Shaping a minibinder against an insect phosphotyrosine phosphatase

A protein surface built largely from loops poses a mixed chemical problem: a binder must cover exposed side chains while replacing the hydrogen bonds that nearby polar groups would otherwise make with water. Here an 87-residue helical minibinder meets such a surface on the low molecular weight phosphotyrosine protein phosphatase of Neoptera. The structures and effects on binding described here are a prediction model's estimates, presumably reasonable but never measured.

Target sequence: MLFCCVCEVHSNICRSPIAEGVFRKVVNDLNKGDLWDIDSAAIGGWHVGNPPDWRALDTMKKHNVPYDNTARQITKDDFNYYDYIFGMDEENMKSLNSKAPKGSKAKLLLFGNFDPEGDRIIRDPYYDSDSAGFEKCYHQSVRCSKGFLQQIEKGNV

Starting binder: HHLNKKERLKAMNKKELKKEFIRDLIDLEHAFEMSKQIYKDQYAHYKKAGELTPENKAMFARDKVNIHVTLPKEFKEIIEDHLEALK

The two are predicted to dock like this:
Amino acid sequence: MLFCCVCEVHSNICRSPIAEGVFRKVVNDLNKGDLWDIDSAAIGGWHVGNPPDWRALDTMKKHNVPYDNTARQITKDDFNYYDYIFGMDEENMKSLNSKAPKGSKAKLLLFGNFDPEGDRIIRDPYYDSDSAGFEKCYHQSVRCSKGFLQQIEKGNV
Amino acid sequence: HHLNKKERLKAMNKKELKKEFIRDLIDLEHAFEMSKQIYKDQYAHYKKAGELTPENKAMFARDKVNIHVTLPKEFKEIIEDHLEALK
Repeated sequence: MLFCCVCEVHSNICRSPIAEGVFRKVVNDLNKGDLWDIDSAAIGGWHVGNPPDWRALDTMKKHNVPYDNTARQITKDDFNYYDYIFGMDEENMKSLNSKAPKGSKAKLLLFGNFDPEGDRIIRDPYYDSDSAGFEKCYHQSVRCSKGFLQQIEKGNV
Repeated sequence: HHLNKKERLKAMNKKELKKEFIRDLIDLEHAFEMSKQIYKDQYAHYKKAGELTPENKAMFARDKVNIHVTLPKEFKEIIEDHLEALK
């Protein structure tokens, strides 16, 4: 059983729900869903209990990605519960490294590093006026999920 | 709440404290702006759709509490914690 969490700094309503939902769908499509415990969170607690942005929900629905979670805040225990915690950009990585307890279990990884197209940063589309950034986040999440699973299979992570 | 902020600040030198203070303020300002934007944009969307359910109203109530209670309190706490670490 492997545990992963997708985390971002300010909210858990835009890009991290998409990455969570996509990763879960990808492992389920490979008949590996029972091998993974998957979640997402934010470092900040300001939006705990909120559903995803309606544009994130629309994007996931359009791509047949099931999603029914609400925003939560990362806890100190998460760093010992999850085998992997992904940041979505460099600021996420700085915050995760700052918050991780000394000697904690989780590997803190930039999710975009697993994109074979080299698009390393999954930008927060929150302030966009339309849904195009959410659509890009979906496609990045698909590539990163598959790329990460390939690295797992190779023993590289 | 889950990470001991005060202990981390106490261990920092003045240069580290200045960087951390600026980061804390930027994070709080971003959270404030996001809460205001959620209230404006998502409320308008659900109101226009005729879908102001009890659950959606609870979301807007949380964002209103963020703006008027939670974030003002966190600004005060950040200032107090950093002043204490400078002693």

Each step edits the parent, meaning the best design so far, and is compared with it. Edited positions always belong to the binder.

The first step, Q to N at position 42, is expected to reduce affinity. Q42, in helix 2, rests against target D53, whereas the variant cannot be placed reliably. Asparagine keeps the amide but is one methylene shorter, so reach may matter here.

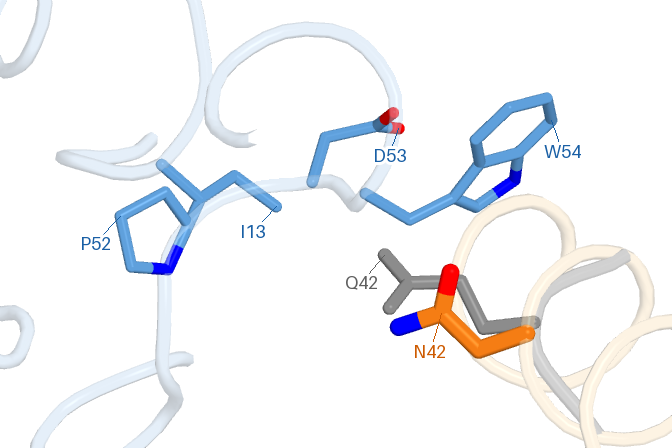
Q to N at position 42, overlaid on the parent's pose, with the old side chain gray, the new one orange and target I13, P52, D53 and W54 blue. Here and below, any dashes link polar atoms that lie close in one sampled model; some don't hold up in repeat predictions, and the text doesn't count them.

H to S at position 2, together with R to D at position 8, is predicted to be neutral and is not kept. H2, in a loop, only grazes target K76, and S2 has no lasting partner. Neither residue at position 8, in helix 1, engages the target, which may explain why a charge reversal is tolerated.

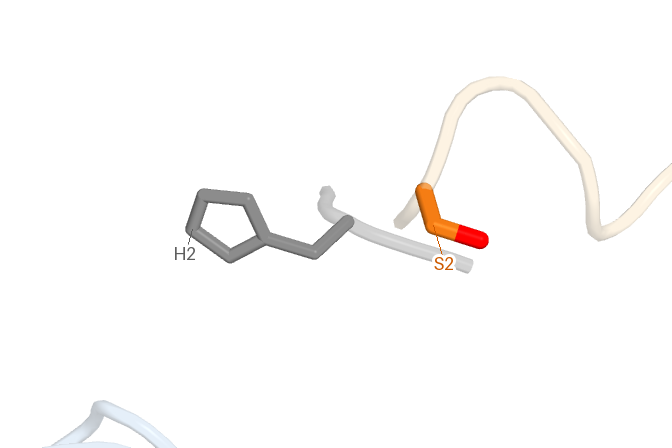
H to S at position 2, with the parent overlaid on the new pose and no target residue close enough to draw.

With N to T at position 13, predicted affinity is about the same, and the parent stays. Neither polar side chain holds a contact from this loop, and the loss of packing between binder L28 and target W46 has no evident cost.

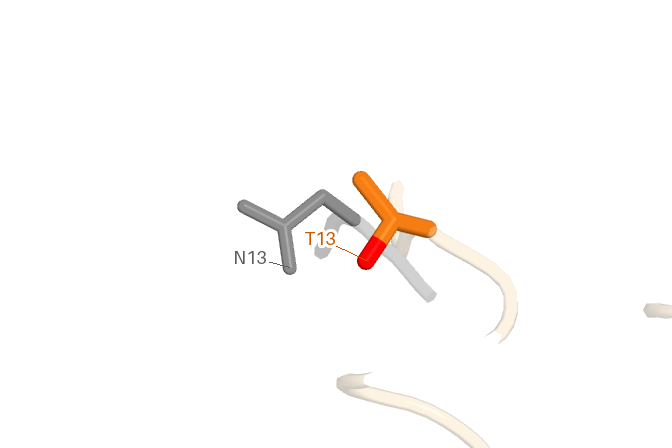
N to T at position 13, with no target residue near enough to show.

Pairing N to L at position 66 with E to L at position 74 makes the design less likely to bind, by the model. Both original helix 3 residues lie against target W46 and hydrogen-bond to it, N66 through the target backbone. Leucine side chains can form neither bond, a plausible reason why no dependable pose emerges, although the two edits cannot be separated.

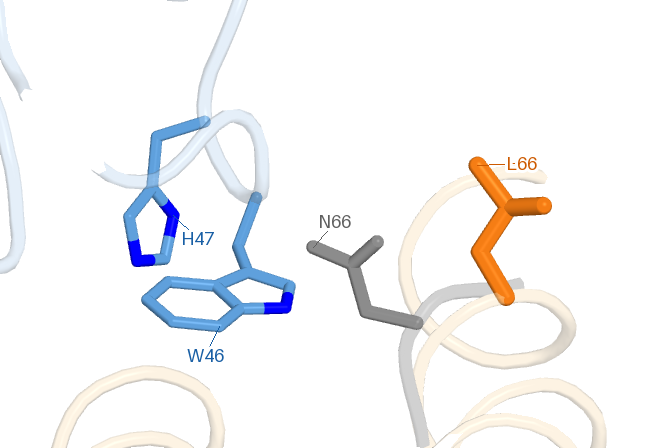
N to L at position 66, overlaid on the parent's pose beside target W46 and H47.

H to V at position 30 is expected to leave affinity essentially unchanged and is not carried forward. In helix 2, H30 hydrogen-bonds to target H10 and touches both it and target Y127. Valine retains only the packing against H10, suggesting that the other contacts are dispensable.

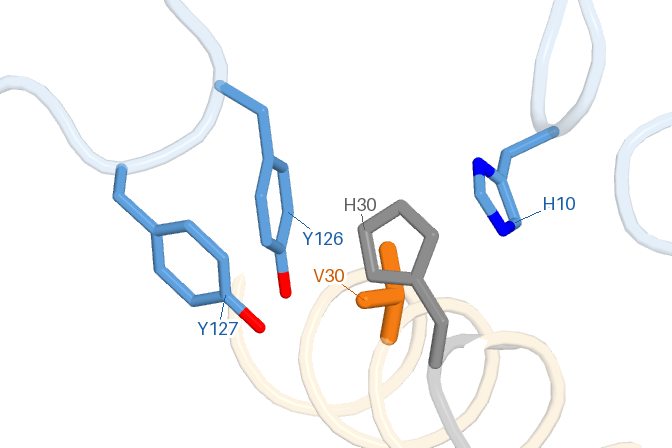
H to V at position 30, with target H10, Y126 and Y127.

Predicted affinity is lower after E to H at position 74. The glutamate hydrogen-bonds to target W46 and leans on it, while with histidine the binder's placement becomes uncertain. A flexible carboxylate may suit this contact better than a mostly neutral ring, at least in this parent.

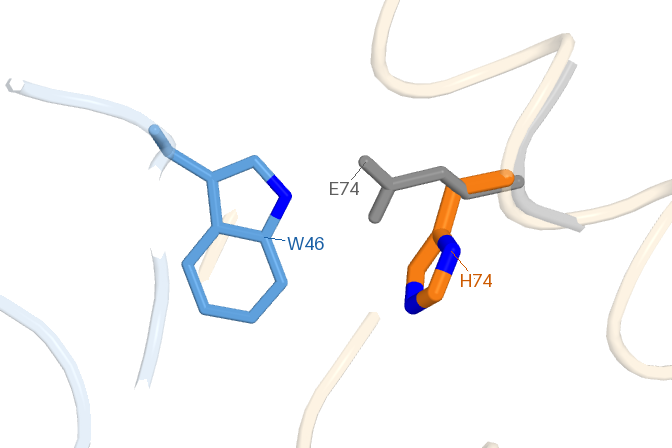
E to H at position 74, overlaid on the parent's pose next to target W46.

The next step combines D to S at position 27, E to L at position 33 and Q to R at position 42, and the design is predicted to bind more tightly. S27 gives up the aspartate's hydrogen bond to target H10, and L33 loses a faint contact with target Y127. R42 exchanges packing against target D53 for a hydrogen bond to the backbone of target P51, as suits a long donor.

Elsewhere, binder D41 gains a hydrogen bond to target Y126, while binder R62 loses one to target V48. Arginine's reach fits the earlier result with asparagine, but no single edit can take the credit. All three helix 2 edits enter the parent.

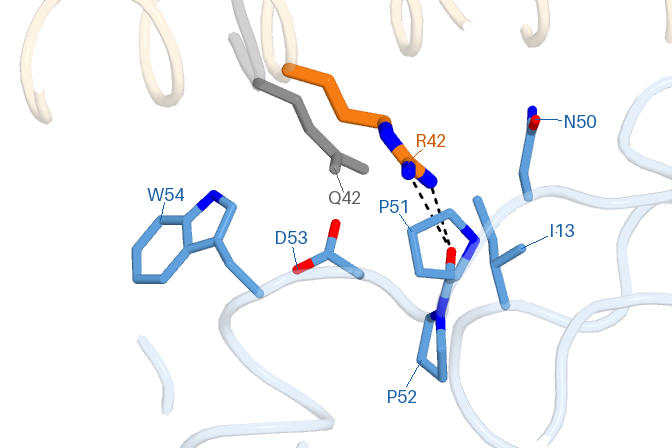
Q to R at position 42, with target I13 and the stretch from N50 to W54.

Y to N at position 39 is expected to enhance affinity greatly, and it is kept. Neither residue at this helix 2 position steadily touches the target, so local contacts do not explain the gain. New contacts appear near the binder's N terminus: H2 meets target N97, K5 forms a backbone-to-backbone hydrogen bond with target S98, and E7 forms a salt bridge with target K102. Others lapse, including the hydrogen bond from binder E74 to target W46. Removing a bulky ring may let the helices settle differently.

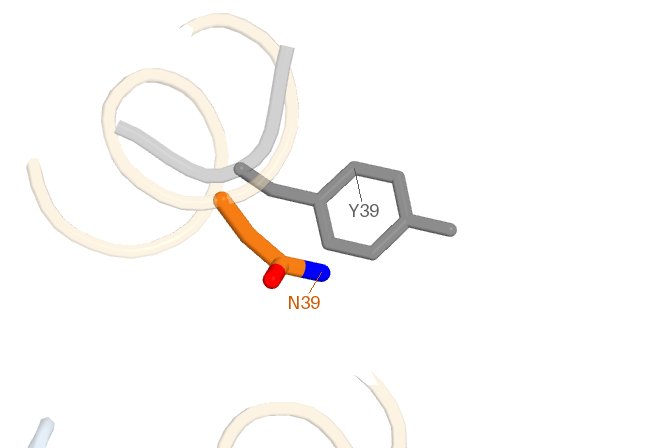
Y to N at position 39, with no target residue within drawing range.

F to V at position 32 with R to M at position 42 is predicted to be strongly deleterious. In the parent, F32 lies against target W46, and R42 touches target I13 while hydrogen-bonding to the backbone of target P51 and P52. The variant has no convincing placement. Valine offers less surface than phenylalanine and methionine's side chain donates no hydrogen bonds, so either edit could be responsible.

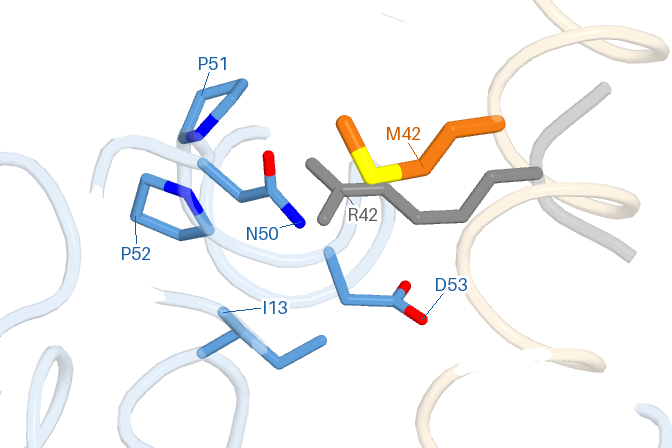
R to M at position 42, with target I13, N50, P51, P52 and D53.

After M to A at position 34, S to L at position 35 and I to V at position 38, the design is predicted to bind much more weakly. M34 spans target H10, Y126 and Y127, but alanine reaches only Y127. L35 contacts target W46 and H47 but lacks serine's hydrogen bond to target H10. V38 keeps target Y126 and trades H47 for Y127. The polar links made by binder E7 and D41 also disappear, so the cost may reflect a broadly poorer fit.

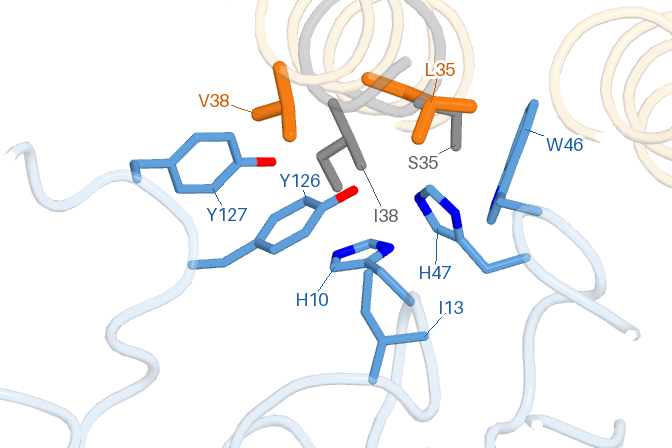
S to L at position 35 and I to V at position 38, among target H10, I13, W46, H47, Y126 and Y127.

Predicted affinity is far lower with H to F at position 45 and T to L at position 70. H45, in helix 2, both touches and hydrogen-bonds to target W54, and T70, in helix 3, sits against target W46. The model cannot settle on a pose for the variant. Phenylalanine keeps a ring without its polar nitrogens, and leucine adds bulk while removing a hydroxyl; either could disturb the fit.

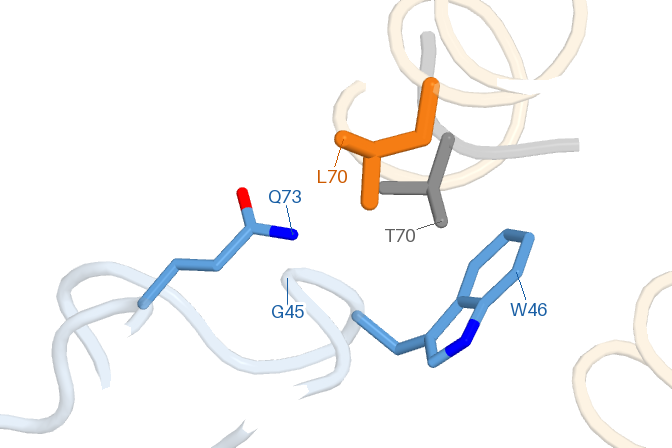
T to L at position 70, with target G45, W46 and Q73.

T to S at position 70 is expected to reduce affinity. Serine still touches target W46, and binder E74 regains contact with that residue, so no lost partner explains the result. Since the hydroxyl remains, threonine's methyl group may provide a closer fit.

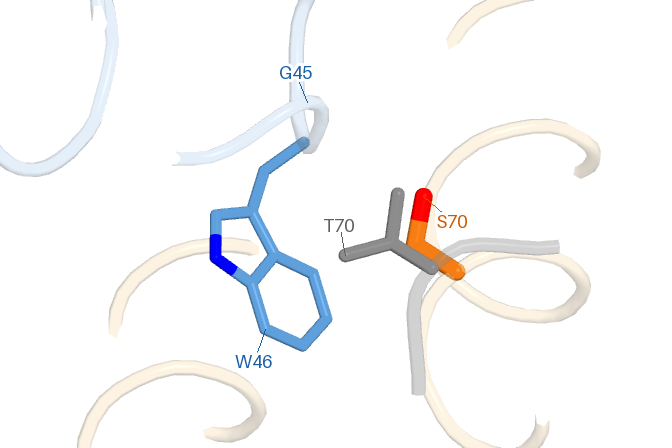
T to S at position 70, beside target G45 and W46.

Combining I to V at position 38 with D to K at position 63 leaves the design far less likely to bind, by the model. I38 rests on target H47 and Y126, and D63, in helix 3, hydrogen-bonds to target H47 and N50. No reliable pose remains afterward. Lysine replaces a short acceptor with a long cation, probably disrupting those bonds, but V38 now appears in two unfavorable variants and may share the blame.

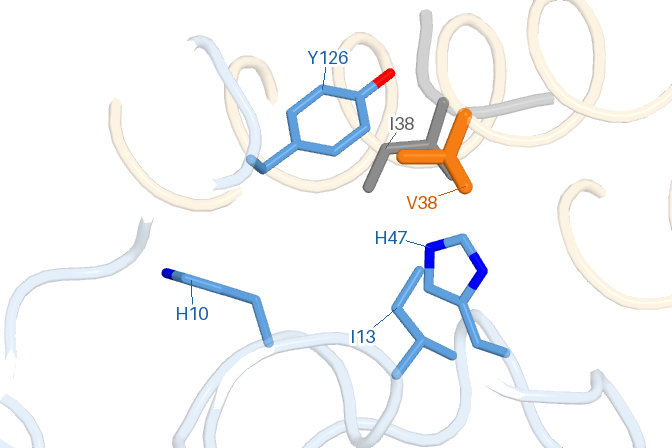
I to V at position 38, with target H10, I13, H47 and Y126.

H to L at position 45 is predicted to be highly deleterious. Leucine keeps neither the hydrogen bond nor the packing with target W54, and the salt bridge from binder E7 is lost. New contacts from binder E51 to target W54 and from binder N4 to target A100 do not compensate. Like the phenylalanine variant, this suggests that histidine's polarity matters, and here the edit stands alone.

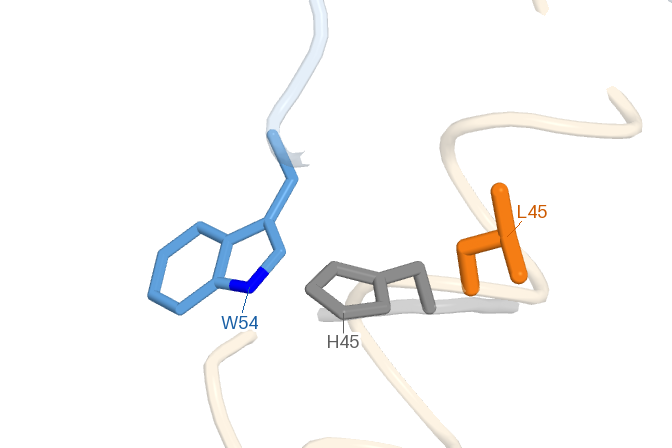
H to L at position 45, with target W54.

E to D at position 7 plus P to I at position 72 is expected to enhance affinity, and both edits are kept. The shorter D7 only brushes target K102, where E7 forms a salt bridge, and neither residue at position 72 has a steady target contact. The contacts therefore do not explain the gain. Replacing proline restores a backbone NH and may steady helix 3, though that edit is not tested alone.

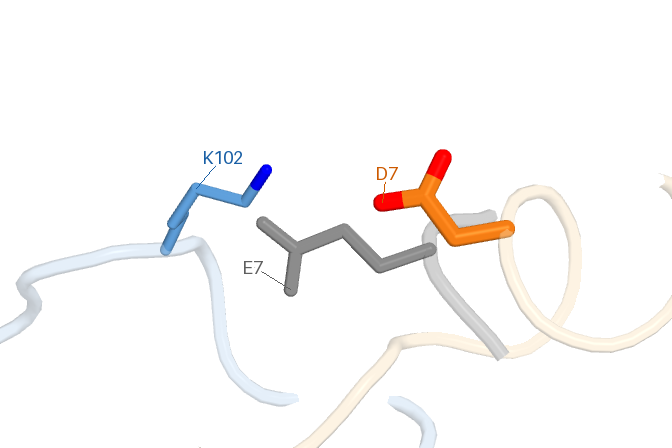
E to D at position 7, with target K102.

This design is the best overall, with predicted affinity far higher than at the start. It carries D7, S27, L33, N39, R42 and I72.

Final binder: HHLNKKDRLKAMNKKELKKEFIRDLISLEHAFLMSKQINKDRYAHYKKAGELTPENKAMFARDKVNIHVTLIKEFKEIIEDHLEALK

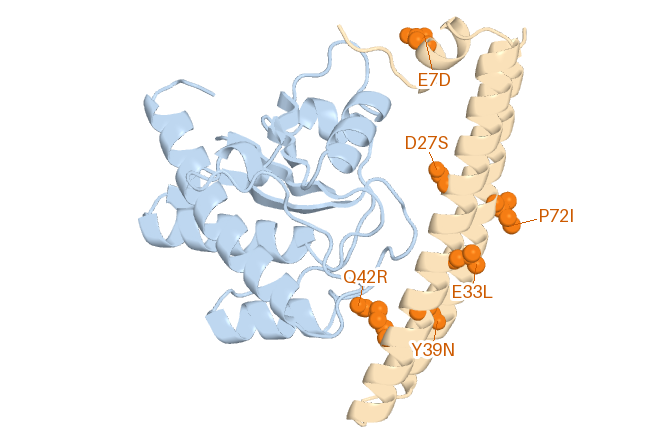
The final complex, with the target pale blue, the binder pale orange and side chains that differ from the start as orange spheres.

The predictions favor an interface carried by helices 2 and 3. Target W46 is surrounded by the largely nonpolar binder residues L28, A31, F32, I67 and L71, along with T70, where threonine is preferred to serine. Sizeable hydrophobic side chains at binder positions 34 and 38 cover target H10, H47, Y126 and Y127. Around this packing, the favored design places matched polar groups: S35 for target H10, D41 for target Y126, the long donor R42 for the backbone of target P51, H45 for target W54, D63 for target H47 and N50, and N66 for the backbone of target G45 and W46.

The predictions argue against making positions 35, 42, 45 or 66 purely hydrophobic, reversing the charge at 63, or trimming the packing residues, although much of that evidence comes from combined edits. They also favor attention to positions outside the interface, such as 39, where a small polar residue is preferred to tyrosine.